# Fitting a nanobody to a PPOX class oxidoreductase

A methionine at the end of a helix sits in the middle of this binding site, with aromatic side chains, prolines and acidic loops around it. The target is a PPOX class F420-dependent oxidoreductase from unclassified Halobacteriales, and the binder is a nanobody.

Target sequence: MAEDIPAQYHDLFDEPNFATFATKMPAGTPQQTVVWVDREERESVDRVLVNTERGRQKERNVQRDPLVGVCIIDPEDGYRYVSVRGRVEEVTAEGADDHADMLARQYMDVEEYPSREEEEGDRVVLRVEPLRVTGTESA

Starting nanobody: QVQLQESGGGLVQPGGSLRLSCAASGSIAGILSLGWYRQPPGKQREWVATIEFVGKLYYADSVKGRFAISRDNAKNTVYLQMNDLKPEDTAVYYCNAIKGRHRSWGQGTQVTVSS

Computed backbone of the complex, before any changes:
């Protein structure tokens, strides 16, 4: 059952913060990487968006097993965090270049993602449906 | 809030080198990235280089191979080593910090490359 992201945590996704992104390796052990994130507003349950290069380990992991974790710790209050257990419902190149540019604007204050010509694979969006959302309330 | 102080600018001949410094102070915990921008005379400010707090480096095409960004965590300082300087590198160089929605800018340091 999908679970919506409580409004008290929207800022952690909407402002540029580093997130940890957990995926499963072929052997079943977790891999965690630091990623940029975004929240896609939906009518019923919002989605978490992660942008990556096709062929990266995290992308290969989610193609095999779509179950993932996303955790954001408030950089100004280490006791405030949000943790999402989710499922990647879609991996798409559609709109992924524009999404990468939008994230680069937020995270780096540049108009376009600066390394595109040097990447071997296409940019893709991993669209995560939240299944369980937990976290701490603000102090 | 984050406070940024640039230094190291000056007059240099083509082919020369300069090292710019950007010292960060104040509420520096949680900074995502520090970067350099420059504003050439009569032109818009343009991005030069960025170092993410997690260590990834990015460069504008026009400076790749000539400029290097680095960081000294003990001093909370980011450096821009500028080698093989060209007249088109003449600009006011600004340091920028990103922390959440906040953008902090220094006052700038002038770099002039002239024969």
């Amino acid at each position: 059952m999908a679970e919506d992201i409580p409004a008290q945590y929207h800022d952690l996704f909407d402002e540029p913060n580093f997130a940890t992104f957990a995926t499963k390796m072929p052997a079943g052990t977790p891999q965690q990487t630091v990623v940029w994130v975004d929240r896609e507003e939906r009518e019923s349950v919002d989605r978490v968006l992660v942008n990556t290069e096709r062929g990266r380990q995290k992308e290969r992991n989610v193609q095999r097993d779509p179950l993932v974790g996303v955790c954001i710790i408030d950089p100004e209050d280490g006791y405030r965090y949000v943790s999402v257990r989710g499922r990647v419902e879609e991996v798409t190149a559609e709109g992924a270049d524009d999404h990468a540019d939008m994230l680069a604007r937020q995270y780096m204050d540049v108009e376009e993602y600066p390394s595109r010509e040097e990447e071997e694979g296409d940019r893709v969006v991993l669209r995560v449906e939240p299944l369980r959302v937990t976290g701490t309330e603000s102090a | 809030q984050v406070q940024l102080q640039e230094s190291g600018g000056g007059l240099v001949q083509p082919g020369g080198s300069l090292r710019l410094s950007c010292a960060a102070s104040g509420s520096i915990a949680g900074i995502l990235s520090l970067g350099w921008y420059r504003q050439p005379p009569g032109k818009q400010r343009e991005w030069v280089a960025t170092i993410e707090f997690v260590g990834k480096l990015y460069y504008a095409d026009s400076v790749k191979g000539r400029f290097a960004i680095s960081r000294d965590n003990a001093k909370n300082t980011v450096y821009l080593q500028m080698n093989d300087l060209k007249p088109e590198d003449t600009a006011v160089y600004y340091c920028n910090a990103i922390k959440g929605r906040h953008r902090s800018w220094g006052q700038g340091t002038q770099v002039t490359v002239s024969s």

All structures and binding effects here are computed, with nothing measured in the lab. Residues are numbered sequentially along each chain, without an antibody numbering scheme, which makes that methionine M108. Each candidate is built from and compared with the parent sequence, the best design up to that point.

## Around target F18 and M108

Candidate 1: what happens with V54P and I98V together? In the binder's CDR2, V54 rests against target F18, while I98 in CDR3 lies on target M108 and D109.

Result: The pair is predicted to bind more tightly and becomes the parent sequence. V98 keeps the old partners and adds target Y107. P54 makes no steady contact, but binder F53 now meets F18. Binder S33 also gains packing against M108, and binder N96 a hydrogen bond to D109, while some contacts elsewhere lapse. The interface seems to resettle, and neither edit can take sole credit.

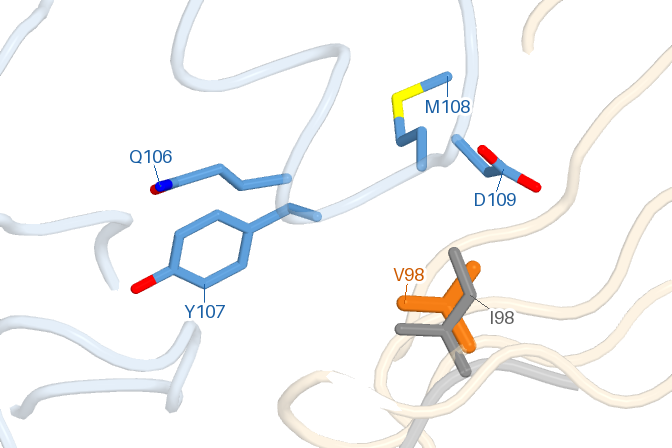
I98V beside target Y107, M108 and D109, with the old side chain gray, the new one orange and target residues blue. Throughout, dashed lines are the polar contacts of just the one model drawn; the discussion ignores those that don't recur across predictions.

Candidate 2: how does S33G fare? This CDR1 serine hydrogen-bonds to the backbone of target Y107 and touches M108.

Result: Predicted binding is weaker. Glycine holds neither contact, and the missing hydroxyl is a likely cause.

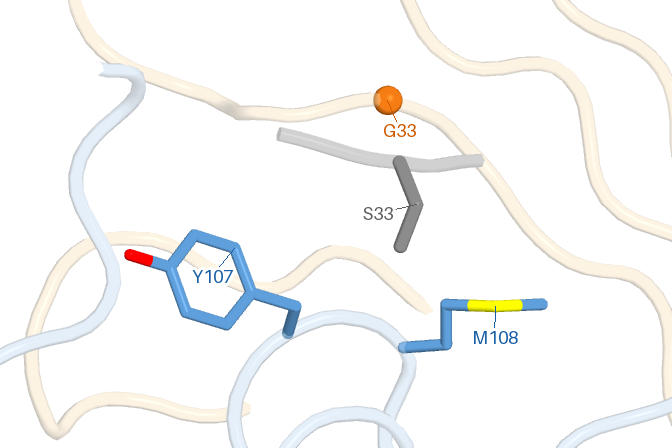
S33G with target Y107 and M108.

Candidate 3: what does Y58D do in CDR2, where the tyrosine lies across target M108, P114 and R116?

Result: It is predicted to bind far more weakly, and no reliable bound structure emerges. Aspartate probably leaves the methionine and proline uncovered while placing a charge beside them.

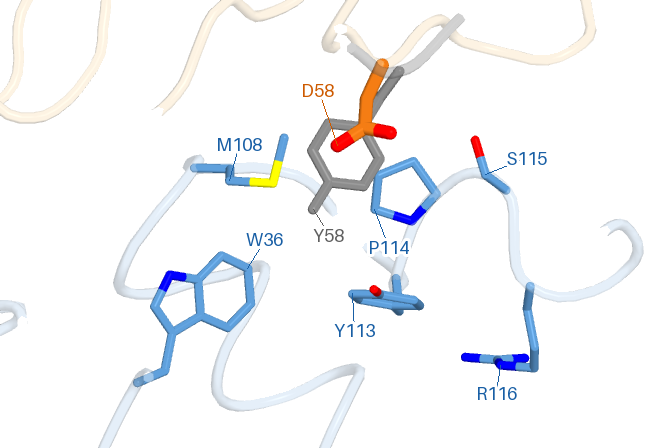
Y58D among target W36, M108, P114 and R116.

Candidate 4: what about S33I with G100V? Binder S33 bonds to the target's Y107 backbone, and G100 in CDR3 only grazes target P16 and Q106.

Result: Binding is expected to be much weaker, with the nanobody's placement uncertain. Both edits add branched bulk and one removes a hydroxyl, so crowding or the lost bond could be responsible.

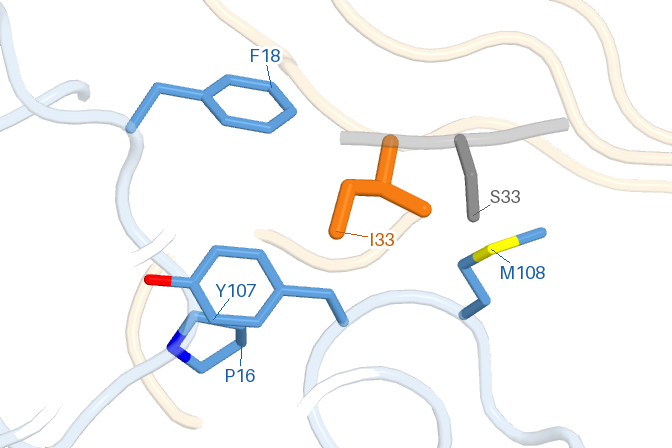
S33I near target P16, F18, Y107 and M108.

## Target W36 and the loops at the rim

Candidate 5: how do E52D and R101S work together? E52 in CDR2 touches and hydrogen-bonds to target W36, and R101 in CDR3 leans on target E15.

Result: This candidate is predicted to bind more weakly. D52 has no stable partner and S101 scarcely reaches E15. Binder K56 gains a hydrogen bond to target Y113, but some packing on M108 and D109 goes. Shorter reach at either position may explain the loss.

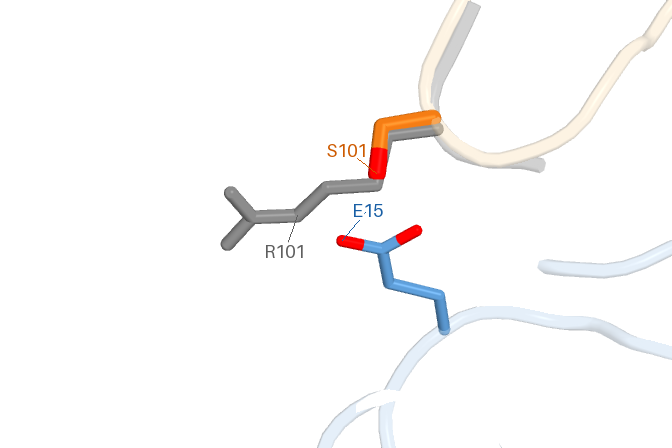
R101S next to target E15.

Candidate 6: does A29P matter, at a CDR1 position that brushes target P75 and E76?

Result: Predicted binding is essentially unchanged, and the parent sequence stays. Proline makes the same faint contacts, suggesting that the loop accommodates its rigid ring.

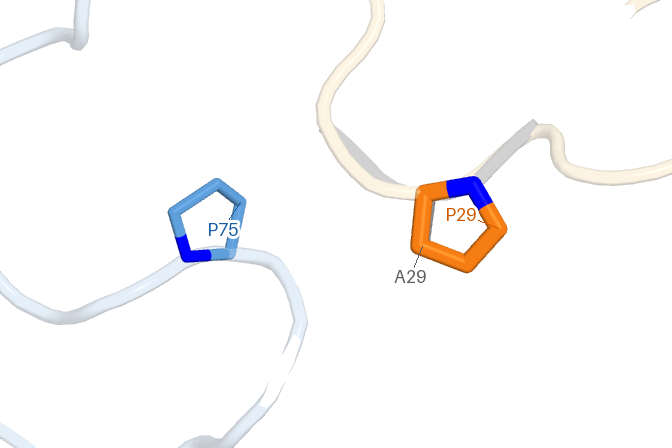
A29P beside target P75.

Candidate 7: what follows from L32Y? This CDR1 leucine nestles among target P16, N17, F18 and Y107.

Result: The nanobody is predicted to bind far more weakly and cannot be placed with confidence. The space is probably too tight for a tyrosine ring.

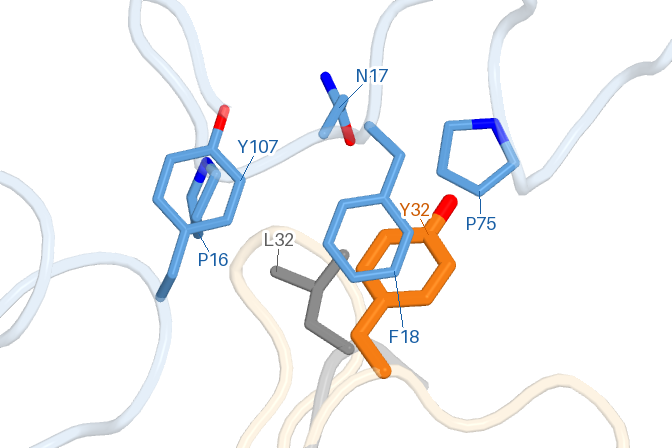
L32Y among target P16, N17, F18 and Y107.

Candidate 8: what if G30L joins K56Y? G30 in CDR1 skims target P75, and K56 in CDR2 sits near another positive charge, target R116.

Result: Modelled binding weakens sharply, leaving no trustworthy complex to inspect. Any relief from charge repulsion seems outweighed, perhaps by added bulk or the loss of glycine's backbone freedom.

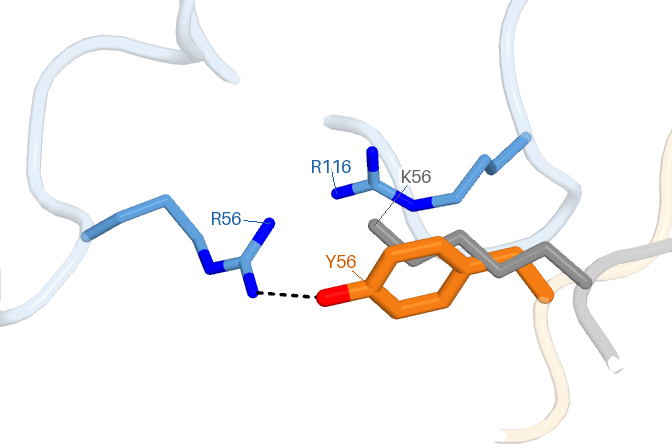
K56Y with target R56 and R116.

Candidate 9: how does A29L fare, given the binder alanine's light touch on target P75 and E76?

Result: It is predicted to bind more weakly. Leucine only grazes P75, and binder S33 loses its packing against target M108. Since the compact proline is tolerated, a longer side chain may nudge the loop, though the contacts do not settle this.

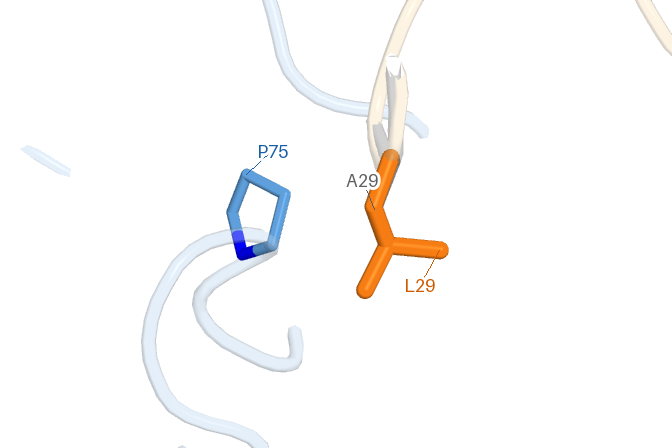
A29L beside target P75.

## Along the target's M108 to R116 stretch

Candidate 10: what does T50E do, where the CDR2 threonine sits against target M108?

Result: Predicted binding is far weaker, with no dependable binding geometry. Glutamate probably forces a longer, charged side chain against the nonpolar methionine.

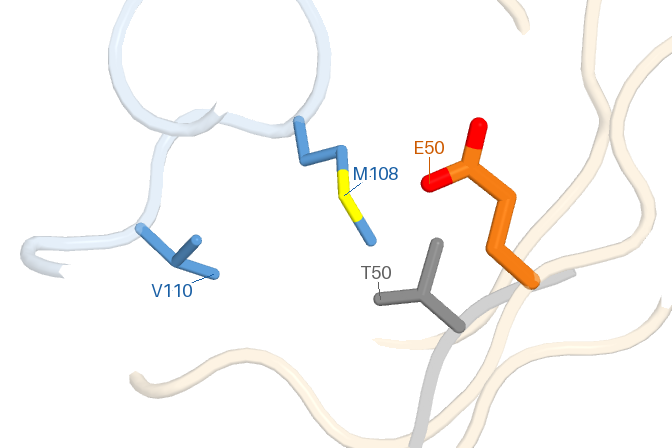
T50E near target M108 and V110.

Candidate 11: what comes of G30R plus Y58G? Binder G30 lightly meets target P75, and binder Y58 covers target M108, P114 and R116.

Result: The combination is predicted to bind much more weakly, and its position on the target is unresolved. Losing the ring is a plausible cause, as with Y58D, but arginine at 30 may contribute.

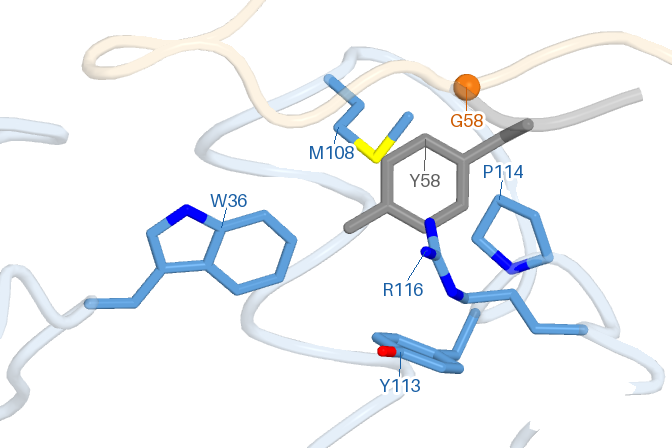
Y58G with target M108, P114 and R116.

## The E15 loop and the P114 patch

Candidate 12: does R101M change anything, where the binder's arginine lies against target E15?

Result: The prediction is about the same, so the edit is not carried forward. Methionine also rests on E15, which suggests that positive charge adds little here.

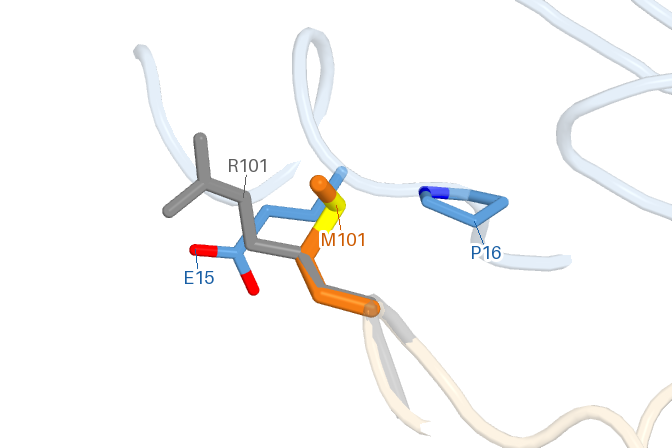
R101M beside target E15 and P16.

Candidate 13: what about T50S with Y58I? Both CDR2 residues contact target M108, and the tyrosine extends to P114 and R116.

Result: Binding is computed to be far weaker, without a convincing bound arrangement. Isoleucine is nonpolar but may lack the ring's breadth, and serine's missing methyl group could also matter.

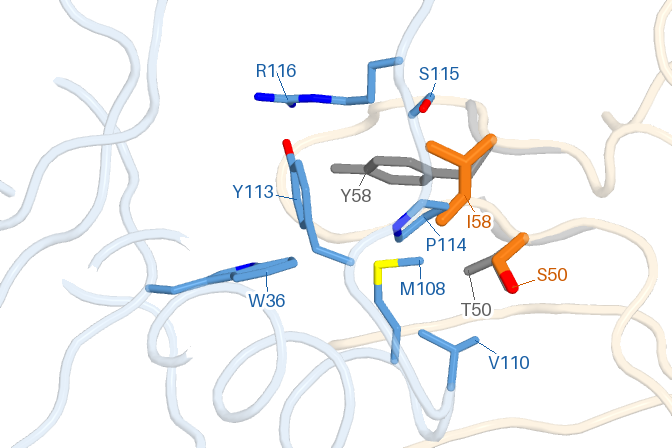
Y58I and T50S laid onto the parent sequence's pose, near target W36, M108, V110 and P114.

Candidate 14: how do A29V and Y58A fare? Binder A29 sits at the fringe of target P75 and E76, while binder Y58 spans target M108, P114 and R116.

Result: This pair is predicted to bind far more weakly, and its contacts cannot be assigned reliably. Earlier results point toward the lost ring, although valine's share is unknown.

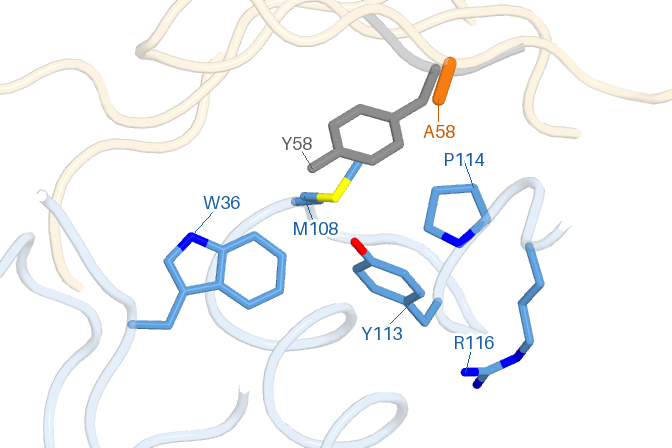
Y58A among target W36, M108, P114 and R116.

Candidate 15: what does L32A do at the CDR1 position bordered by target P16, N17, F18 and Y107?

Result: It is predicted to bind more tightly and becomes the parent sequence. Alanine retains only P16 and F18. Packing also lapses between binder S33 and target M108, and between binder R101 and target E15, so the contacts do not explain the gain. Taken with L32Y, it suggests a cramped spot where less bulk lets the loop sit more comfortably.

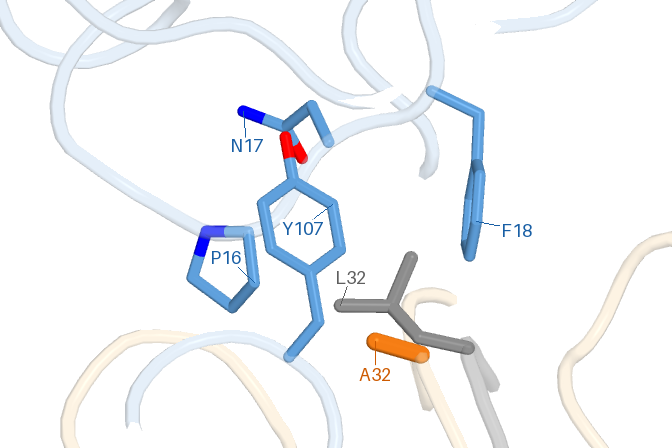
L32A with target P16, N17, F18 and Y107.

Candidate 16: what happens when E52D is paired with Y58W? In this parent sequence, binder E52 touches target F18 and hydrogen-bonds to W36, while binder Y58 rests on target M108 and P114.

Result: Predicted binding tightens, and both edits are kept. W58 holds M108 and P114 and also reaches target W36 and Y113. D52 stays on F18 but loses the hydrogen bond. Binder S33 regains M108, and binder A32 leaves F18. In the framework, K64 forms a salt bridge with target E118, though D61 brings a like charge close to it. The broader ring is the likelier source of the gain, since E52D also appears in the less favorable candidate 5, but neither edit is tested alone.

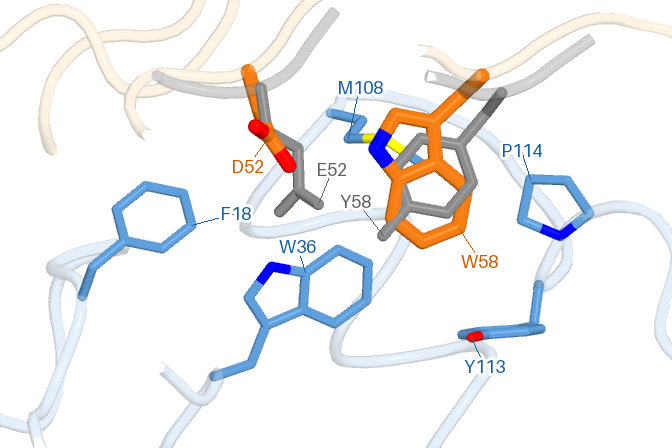
Y58W and E52D among target F18, W36, M108, Y113 and P114.

## The whole interface

The best design is candidate 16, carrying L32A, E52D, V54P, Y58W and I98V. It is predicted to bind far more tightly than the starting nanobody, and its interface is modelled with confidence.

Final nanobody: QVQLQESGGGLVQPGGSLRLSCAASGSIAGIASLGWYRQPPGKQREWVATIDFPGKLWYADSVKGRFAISRDNAKNTVYLQMNDLKPEDTAVYYCNAVKGRHRSWGQGTQVTVSS

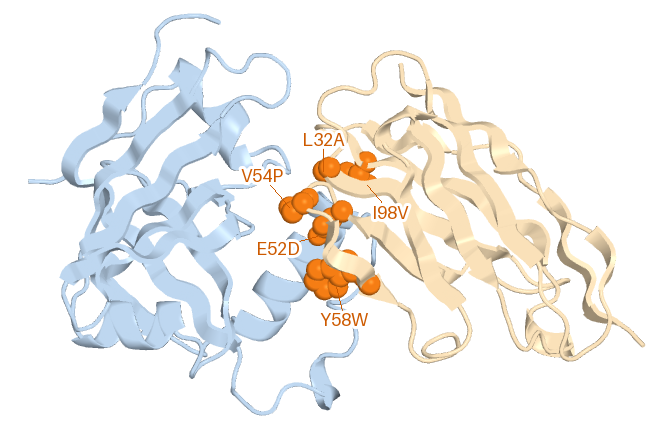
The final complex, with the target pale blue, the binder pale orange and side chains that differ from the start as orange spheres.

The predictions favor a binder that surrounds target M108 with closely fitting, uncharged side chains. That means a broad aromatic ring at binder position 58, threonine at 50, a nonpolar residue such as valine at 98, and serine at 33 to bond with the target's Y107 backbone. Binder position 32 does best with a small side chain against target P16, while binder residues 52 to 54 cover target F18.

Polar contacts line the edge of the final model, although no edit tests them directly. Binder Y37, N96 and R103 engage target D109, and binder K99 and K64 pair with target E76 and E118, respectively. There is some latitude at the rim, where the binder tolerates proline at 29 and methionine at 101.

The predictions disfavor tyrosine at binder position 32, leucine at 29, glycine at 33, and an acidic side chain at 50 or 58. Replacing binder G30 or G100 also looks risky, though that evidence comes only from paired edits. Every candidate without an aromatic ring at 58 is predicted to bind far more weakly.